# Side-chain swaps in an antibody Fv against a Leptonema lipoprotein

Target, a putative lipoprotein from Leptonema (possibly one domain of it): MARILVLAILTLLFTACHDPVEQKCLKICDKVVQCAASDQGAELQTRVRISCMDGCTIHQADILECYNENMECETLGKCMFNAIMSQY

Starting Fv: VH: QVQLVESGGGLIQPGGSLRLSCAVSGFTVGYHDMTWVRQAPGKGLEWVSVIGLSGDTYYADSVVGRFTISRDNSKNTLYLQMNSLRAEDTAVYYCASTAFPGLLGGLLAYWGQGTLVTVSS VL: DIQMTQSPSTLSASVGDRVTITCRASQSIGSKLAWYQQKPGKAPKLLIYDASSLVSGVPSRFSGSGSGTEFTLTISSLQPDDFATYYCQQYYNGPSITFGQGTKVDIK

Predicted starting complex, target first:
């Protein structure tokens, strides 16, 4: 009982502590790192992730118009690029 | 809003040195591929140099050994150190950037308005 | 290095004309080709990437086609705002990139 409640509370706290925009961008940017830097060291992967998060949190609405989690890397690249450039 | 602003151009004699700066806002300079492109008066675009996410640097044959690209994340600024300047280095120098790290490399989405370097006796 | 050759170097056309600019690569670059527009005194502006993909906000009268070594930029109905110089650029197999020498489009 107590351990199940603690796990549920921790799950709710993580969900409540994260902006819904940030949570979706975390998933999108995990895939971006896999596409762009999967063969690179942890430091470079972190740099890609941080930059992806910066762009994704600003442009999430436009990204979600083209994004799906089954996209191939080339299509994901175009989706991200078009969303980011739509306001430039 | 993304903005790239070059500075440091001017008139210099052959053999001289200049350092160009590109102040970046709207993204962190160290998390994008950052590029210098130049354009001689009345001529086309010429790639000069790139510094990638990993910090690796690459140069055009026409400038290798004389120019050094670098960045300073604390100032969010890209630099081009130009040594042993020649008349053929006279150009408007643009800094440019990819829109997104690690995808569509080499694609120059963001550009500054350029700074003029004139190398003349 | 991959050399990019544009043709023509200059052209003159009237508003409403279809304008075609070609770009030839010295080796296959797949579809890794971009087109830029540059107006006098301004920085280049990216129009098309991946040979045929329009950047958001670029008018639909612009189109790109081609793969391998031969590429075309087409303006279906030239407008006064299209007076500019156009550059192709390869971004195949980095780290270097190269530009074509440019095509100046003059409005009659």
């Amino acid at each position: 009982m107590a351990r199940i409640l603690v796990l549920a509370i921790l799950t709710l706290l993580f969900t409540a502590c994260h902006d819904p925009v940030e949570q979706k961008c975390l998933k999108i940017c995990d895939k971006v790192v896999q596409c762009a830097a999967s063969d690179q060291g942890a430091e470079l992967q972190t740099r890609v992730r941080i930059s992806c998060m910066d762009g994704c949190t600003i442009h999430q609405a436009d990204i979600l118009e083209c994004y799906n989690e089954n996209m191939e890397c080339e299509t994901l690249g175009k989706c991200m690029f078009n969303a980011i450039m739509s306001q430039y | 809003q993304v903005q790239l602003v070059e500075s440091g151009g001017g008139l210099i004699q052959p053999g001289g040195s200049l350092r160009l700066s590109c102040a970046v806002s709207g993204f962190t300079v160290g998390y994008h591929d950052m590029t210098w492109v130049r354009q001689a008066p009345g001529k086309g675009l010429e790639w000069v140099s790139v510094i990638g996410l990993s910090g690796d640097t690459y140069y055009a044959d026409s400038v290798v050994g004389r120019f050094t690209i670098s960045r300073d994340n604390s100032k969010n600024t890209l630099y081009l150190q130009m040594n042993s300047l020649r008349a053929e280095d006279t150009a408007v120098y643009y800094c440019a950037s990819t829109a997104f790290p690690g995808l569509l490399g080499g694609l120059l989405a963001y550009w500054g308005q350029g700074t003029l370097v004139t190398v003349s006796s | 290095d991959i050399q990019m050759t544009q043709s023509p170097s200059t052209l003159s056309a009237s508003v409403g004309d279809r304008v075609t600019i070609t770009c030839r690569a010295s080796q296959s670059i797949g579809s890794k080709l971009a087109w830029y527009q540059q107006k006098p005194g301004k920085a280049p502006k990216l129009l098309i990437y991946d040979a045929s993909s329009l950047v958001s906000g670029v008018p639909s009268r612009f189109s790109g086609s081609g793969s391998g070594t031969e590429f075309t930029l087409t303006i279906s109905s030239l407008q006064p705002d299209d007076f500019a110089t156009y550059y192709c650029q390869q971004y195949y197999n980095g780290p270097s990139i190269t530009f074509g020498q440019g095509t100046k489009v003059d409005i009659k």

Binder residues are marked HC (heavy chain) or LC (light chain), and unmarked residues are the target's. Numbering is sequential along each chain, not by an antibody scheme. All structures and swap outcomes were computational predictions, not measurements.

The site was largely helical. In the starting model, CDR-H3 lay against a hydrophobic surface including V32, A36, M80, F81, I84 and M85. CDR-H1 and CDR-H2 met the stretch from L44 to S51, while the LC reached F81 and its polar neighbours K78 and N82.

## Design 1

HC Y31->E in CDR-H1 with HC A109->Y in CDR-H3 ranked lower than the start. HC Y31 had rested against R47 and I50, and HC A109 against F81 and M85. The variant could not be placed reliably, so losing one ring and crowding in another were only possible causes.

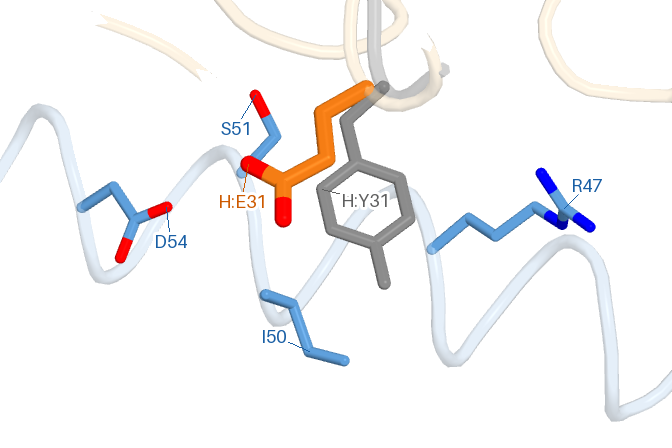
HC Y31->E, overlaid on the earlier pose near R47, I50, S51 and D54, with the old side chain gray, the new one orange and target residues blue. Here and below, any dashes link polar atoms that lie close in one sampled model; the text goes by what most predictions agree on, which may be fewer bonds.

## Design 2

HC G30->R in CDR-H1 gave a predicted loss. The glycine had grazed R47, so repulsion between two arginines was a plausible cause, although the new pose was uncertain.

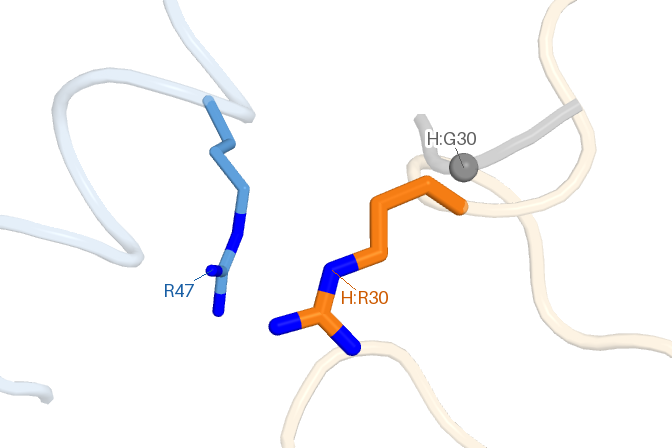
HC G30->R beside R47.

## Design 3

HC L104->A in CDR-H3 left the ranking about level and was not kept. Packing on F81 dwindled, while HC L53 gained a backbone hydrogen bond to R47. Either the leucine contributed little or the new bond offset its removal.

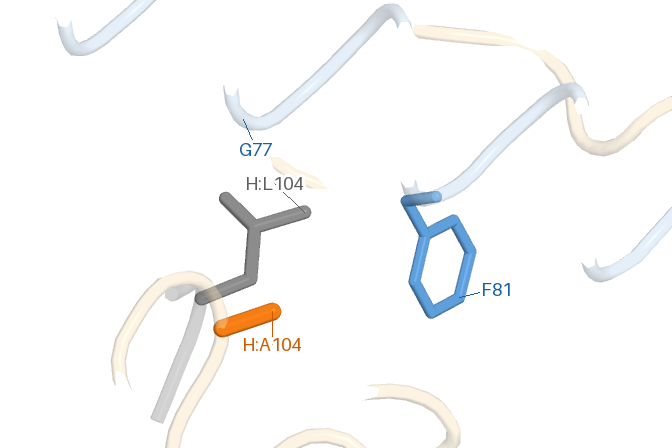
HC L104->A near G77 and F81.

## Design 4

HC Y31->D with HC A109->Y was predicted to weaken binding. As in design 1, an acid replaced the ring lying on R47 and I50, bulk was added beside F81, and no dependable pose emerged to separate the effects.

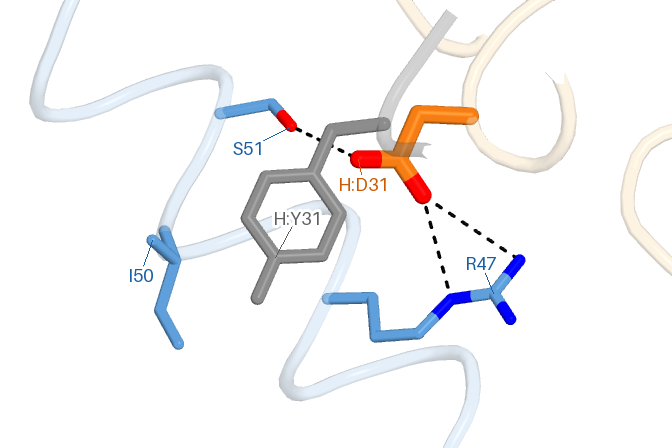
HC Y31->D near R47, I50 and S51.

## Design 5

HC G30->E with HC L104->F ranked higher and became the best design so far. The glutamate formed a salt bridge with R47, consistent with the charge argument from design 2. The phenylalanine kept the F81 contact and covered G77, where the absence of a side chain leaves room for a ring. HC L103 lost G77, and LC S53 gained a hydrogen bond to K78. Neither swap could be credited alone.

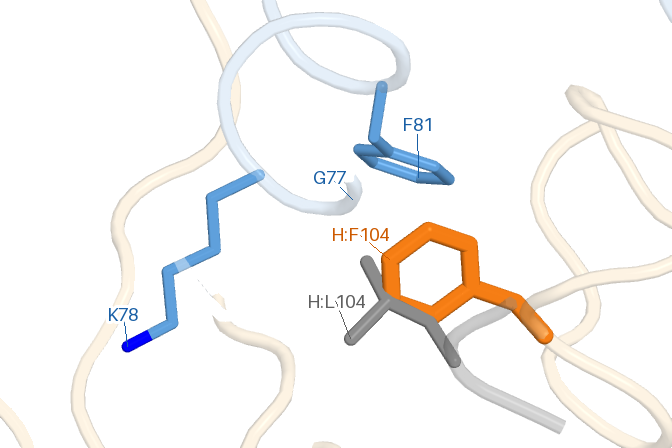
HC L104->F near G77, K78 and F81.

## Design 6

HC L103->F in CDR-H3 was predicted to strengthen binding and was carried forward. The leucine had packed only against A36, whereas the ring also reached V32, C35, L76 and G77. This single swap suggested a hydrophobic pocket that leucine had underfilled.

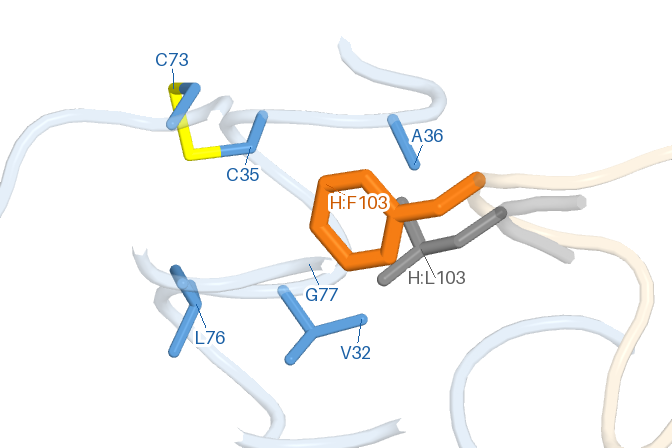
HC L103->F among V32, C35, A36, L76 and G77.

## Design 7

HC F103->I with HC F104->L produced a large predicted loss. The isoleucine retained only G77 from that pocket, and the leucine kept F81 but gave up G77 and K78. A backbone hydrogen bond from HC W111 to Y88 also disappeared. The smaller aliphatic side chains apparently could not span the surface the rings had covered.

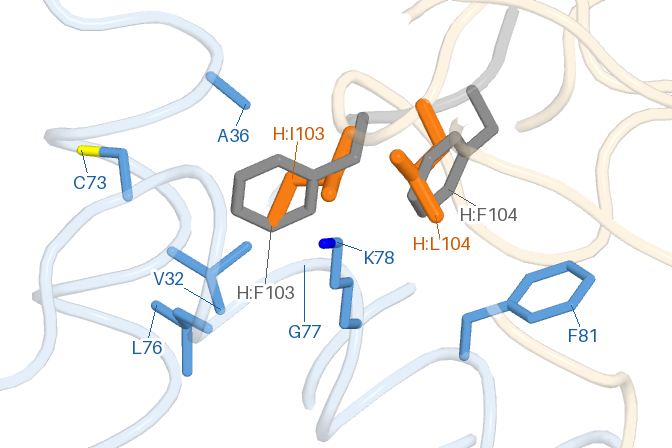
HC F103->I and HC F104->L near V32, A36, L76, G77 and F81.

## Design 8

With HC L53->F in CDR-H2 and HC L107->F in CDR-H3, predicted affinity was far lower. HC L53 had nestled against L44, R47 and V48, and HC L107 against F81. One or both rings may have been too bulky, but the modelled placement was too uncertain to tell.

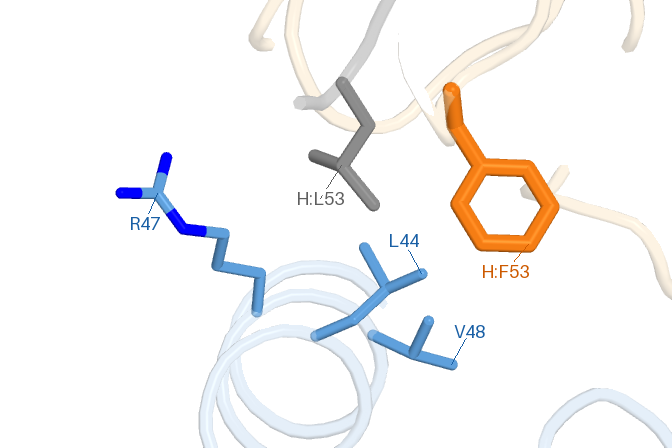
HC L53->F near L44, R47 and V48.

## Design 9

HC T98->S with HC G102->F, both in CDR-H3, ranked far lower. Neither residue at HC 98 made a lasting contact. The glycine had skimmed A36 and V48, and the phenylalanine packed against these plus V32, S51 and C52. Those added contacts did not explain the loss, though strain in the loop was possible.

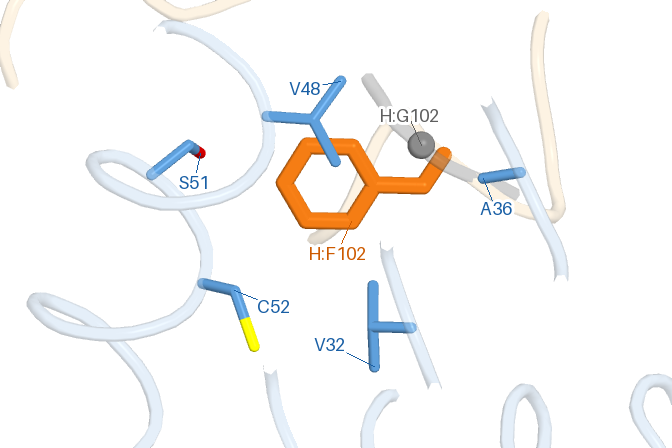
HC G102->F among V32, A36, V48, S51 and C52.

## Design 10

HC F100->L with HC G102->V, both in CDR-H3, brought a predicted gain and became the best design so far. The leucine kept M80 and I84 and added F81. The valine packed against V32, A36 and V48, probably filling space left by glycine without the bulk of a ring. HC E30 and HC L53 gained backbone hydrogen bonds to R47, while those from HC W111 to Y88 and LC S56 to N82 were lost. Either swap could have driven the gain.

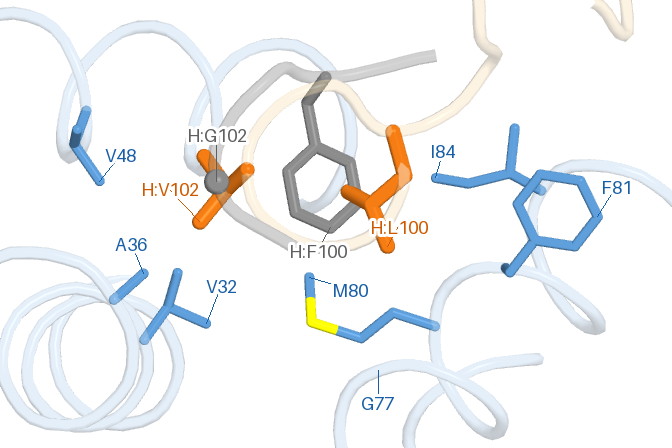
HC F100->L and HC G102->V near V32, A36, V48, M80, F81 and I84.

## Design 11

HC T28->S in CDR-H1 with HC S54->D in CDR-H2 left predicted affinity essentially unchanged and was not adopted. The new serine lost threonine's hydrogen bond to target D54, and the aspartate only brushed L44. The salt bridge from HC E30 to R47 also went, suggesting that these polar contacts were dispensable.

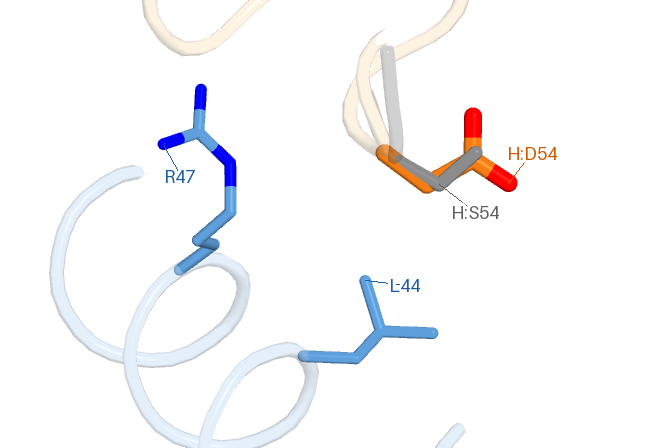
HC S54->D near L44 and R47.

## Design 12

HC L53->Q with the framework swap LC Y49->S was predicted to weaken binding greatly. The leucine had lain against R47, V48 and S51, while the tyrosine had packed against F81 and hydrogen-bonded to N82. Loss of nonpolar surface was a likely cause, but there was no trustworthy pose to confirm it.

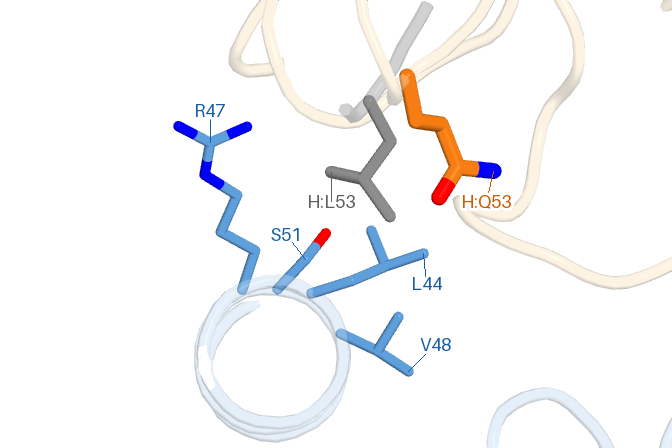
HC L53->Q near L44, R47, V48 and S51.

## Design 13

HC G105->P in CDR-H3 with LC I97->V in CDR-L3 ranked higher, and both swaps were carried forward. Neither position touched the target consistently, before or after. LC S56 regained its hydrogen bond to the N82 backbone, and HC V102 lost A36. The contacts offered no clear explanation, although proline may have stiffened the loop in a useful shape.

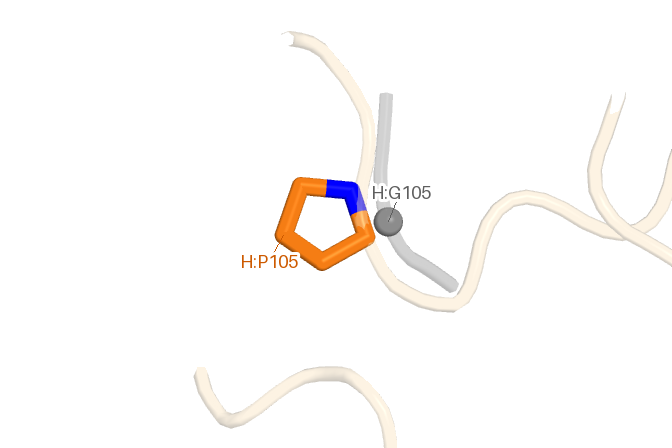
HC G105->P, with no target residue close enough to draw.

## Design 14

HC L100->F with HC L107->S gave a predicted loss. The restored phenylalanine traded F81 for V32 and C52. The serine still met F81, though with less nonpolar surface to offer, and HC A109 lost that contact. Poorer enclosure of F81 may have outweighed packing gained elsewhere.

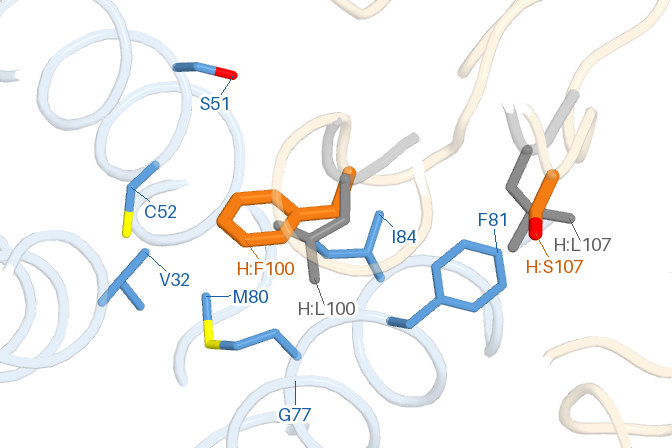
HC L100->F and HC L107->S near V32, C52, M80, F81 and I84.

## Design 15

Predicted affinity was far lower after HC Y31->D and HC L100->Y. The aspartate still touched S51 but lost its backbone hydrogen bond and the packing on R47 and I50. The tyrosine met C52 and I84 but left M80 and F81. Both swaps put more polar groups where hydrophobic packing had been, which probably contributed.

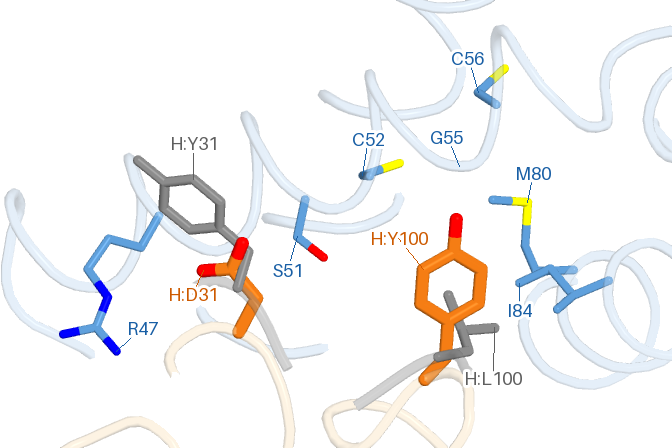
HC L100->Y and HC Y31->D near R47, S51, C52, M80 and I84.

## Design 16

HC E30->Q with HC L53->Y ranked about level with the best design so far and was not kept. The salt bridge and both backbone hydrogen bonds to R47 vanished, and the tyrosine leaned on L44 instead. New packing of HC V102 and HC F103 against A36 may have compensated. A ring at HC 53 was thus tolerated in this setting.

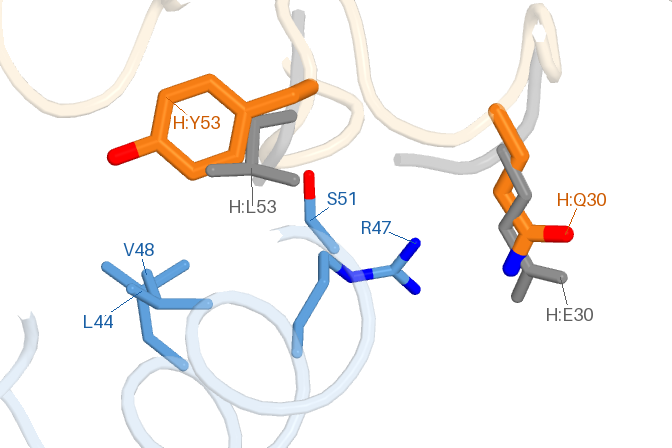
HC L53->Y and HC E30->Q near L44, R47, V48 and S51.

## Design 17

LC L54->F with LC S56->R, both in CDR-L2, was predicted to be roughly neutral and was not retained. Either residue at LC 54 only grazed N82. The arginine kept serine's packing against S86 and moved its hydrogen bond from the N82 backbone to that of S86, apparently an even exchange.

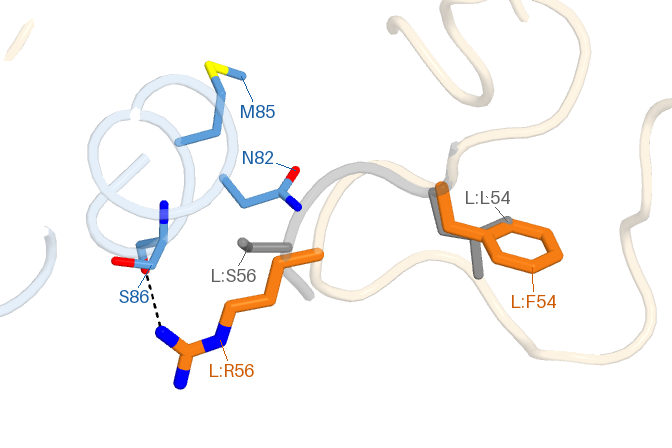
LC S56->R and LC L54->F near N82, M85 and S86.

## Design 18

HC Y31->F with HC F104->V caused a large predicted loss. HC F31 kept the contacts with I50 and S51 but lost R47. The valine left G77 and scarcely reached F81. Reduced packing there could have mattered, but alanine had matched leucine in design 3, and the missing tyrosine hydroxyl could also have contributed.

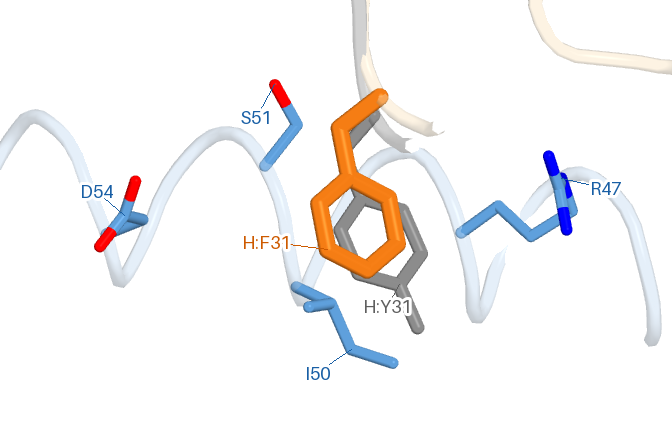
HC Y31->F near R47, I50, S51 and D54.

## The best design overall

Design 13 was the best overall and ranked far higher than the start. It carried HC G30->E, HC F100->L, HC G102->V, HC L103->F, HC L104->F, HC G105->P and LC I97->V.

Final Fv: VH: QVQLVESGGGLIQPGGSLRLSCAVSGFTVEYHDMTWVRQAPGKGLEWVSVIGLSGDTYYADSVVGRFTISRDNSKNTLYLQMNSLRAEDTAVYYCASTALPVFFPGLLAYWGQGTLVTVSS VL: DIQMTQSPSTLSASVGDRVTITCRASQSIGSKLAWYQQKPGKAPKLLIYDASSLVSGVPSRFSGSGSGTEFTLTISSLQPDDFATYYCQQYYNGPSVTFGQGTKVDIK

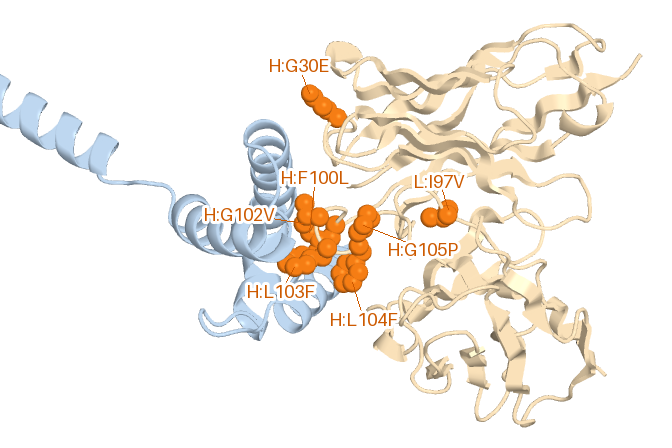
The final complex, with the target pale blue, the binder pale orange and side chains that differ from the start as orange spheres.

## What this target wants from a binder

The predictions favored a hydrophobic CDR-H3 with side chains sized to each position. The clearest case was phenylalanine at HC 103, against V32, C35, L76 and G77. Paired swaps also supported phenylalanine at HC 104, leucine at HC 100, valine at HC 102 and possibly proline at HC 105. F81 appeared central, enclosed by HC A99, HC L100, HC F104, HC L107, HC A109, LC L46 and LC Y49.

At the edges, the predictions favored keeping tyrosine at HC 31 against R47, I50 and S51. Glutamate at HC 30 suited R47, although its salt bridge seemed optional, and LC 54 and LC 56 tolerated change.

The predictions disfavored arginine at HC 30. From paired swaps only, they also argued against acids at HC 31, rings at HC 102, HC 107 or HC 109, tyrosine at HC 100, smaller replacements for the phenylalanines at HC 103 and HC 104, and serine in place of the larger side chains around F81.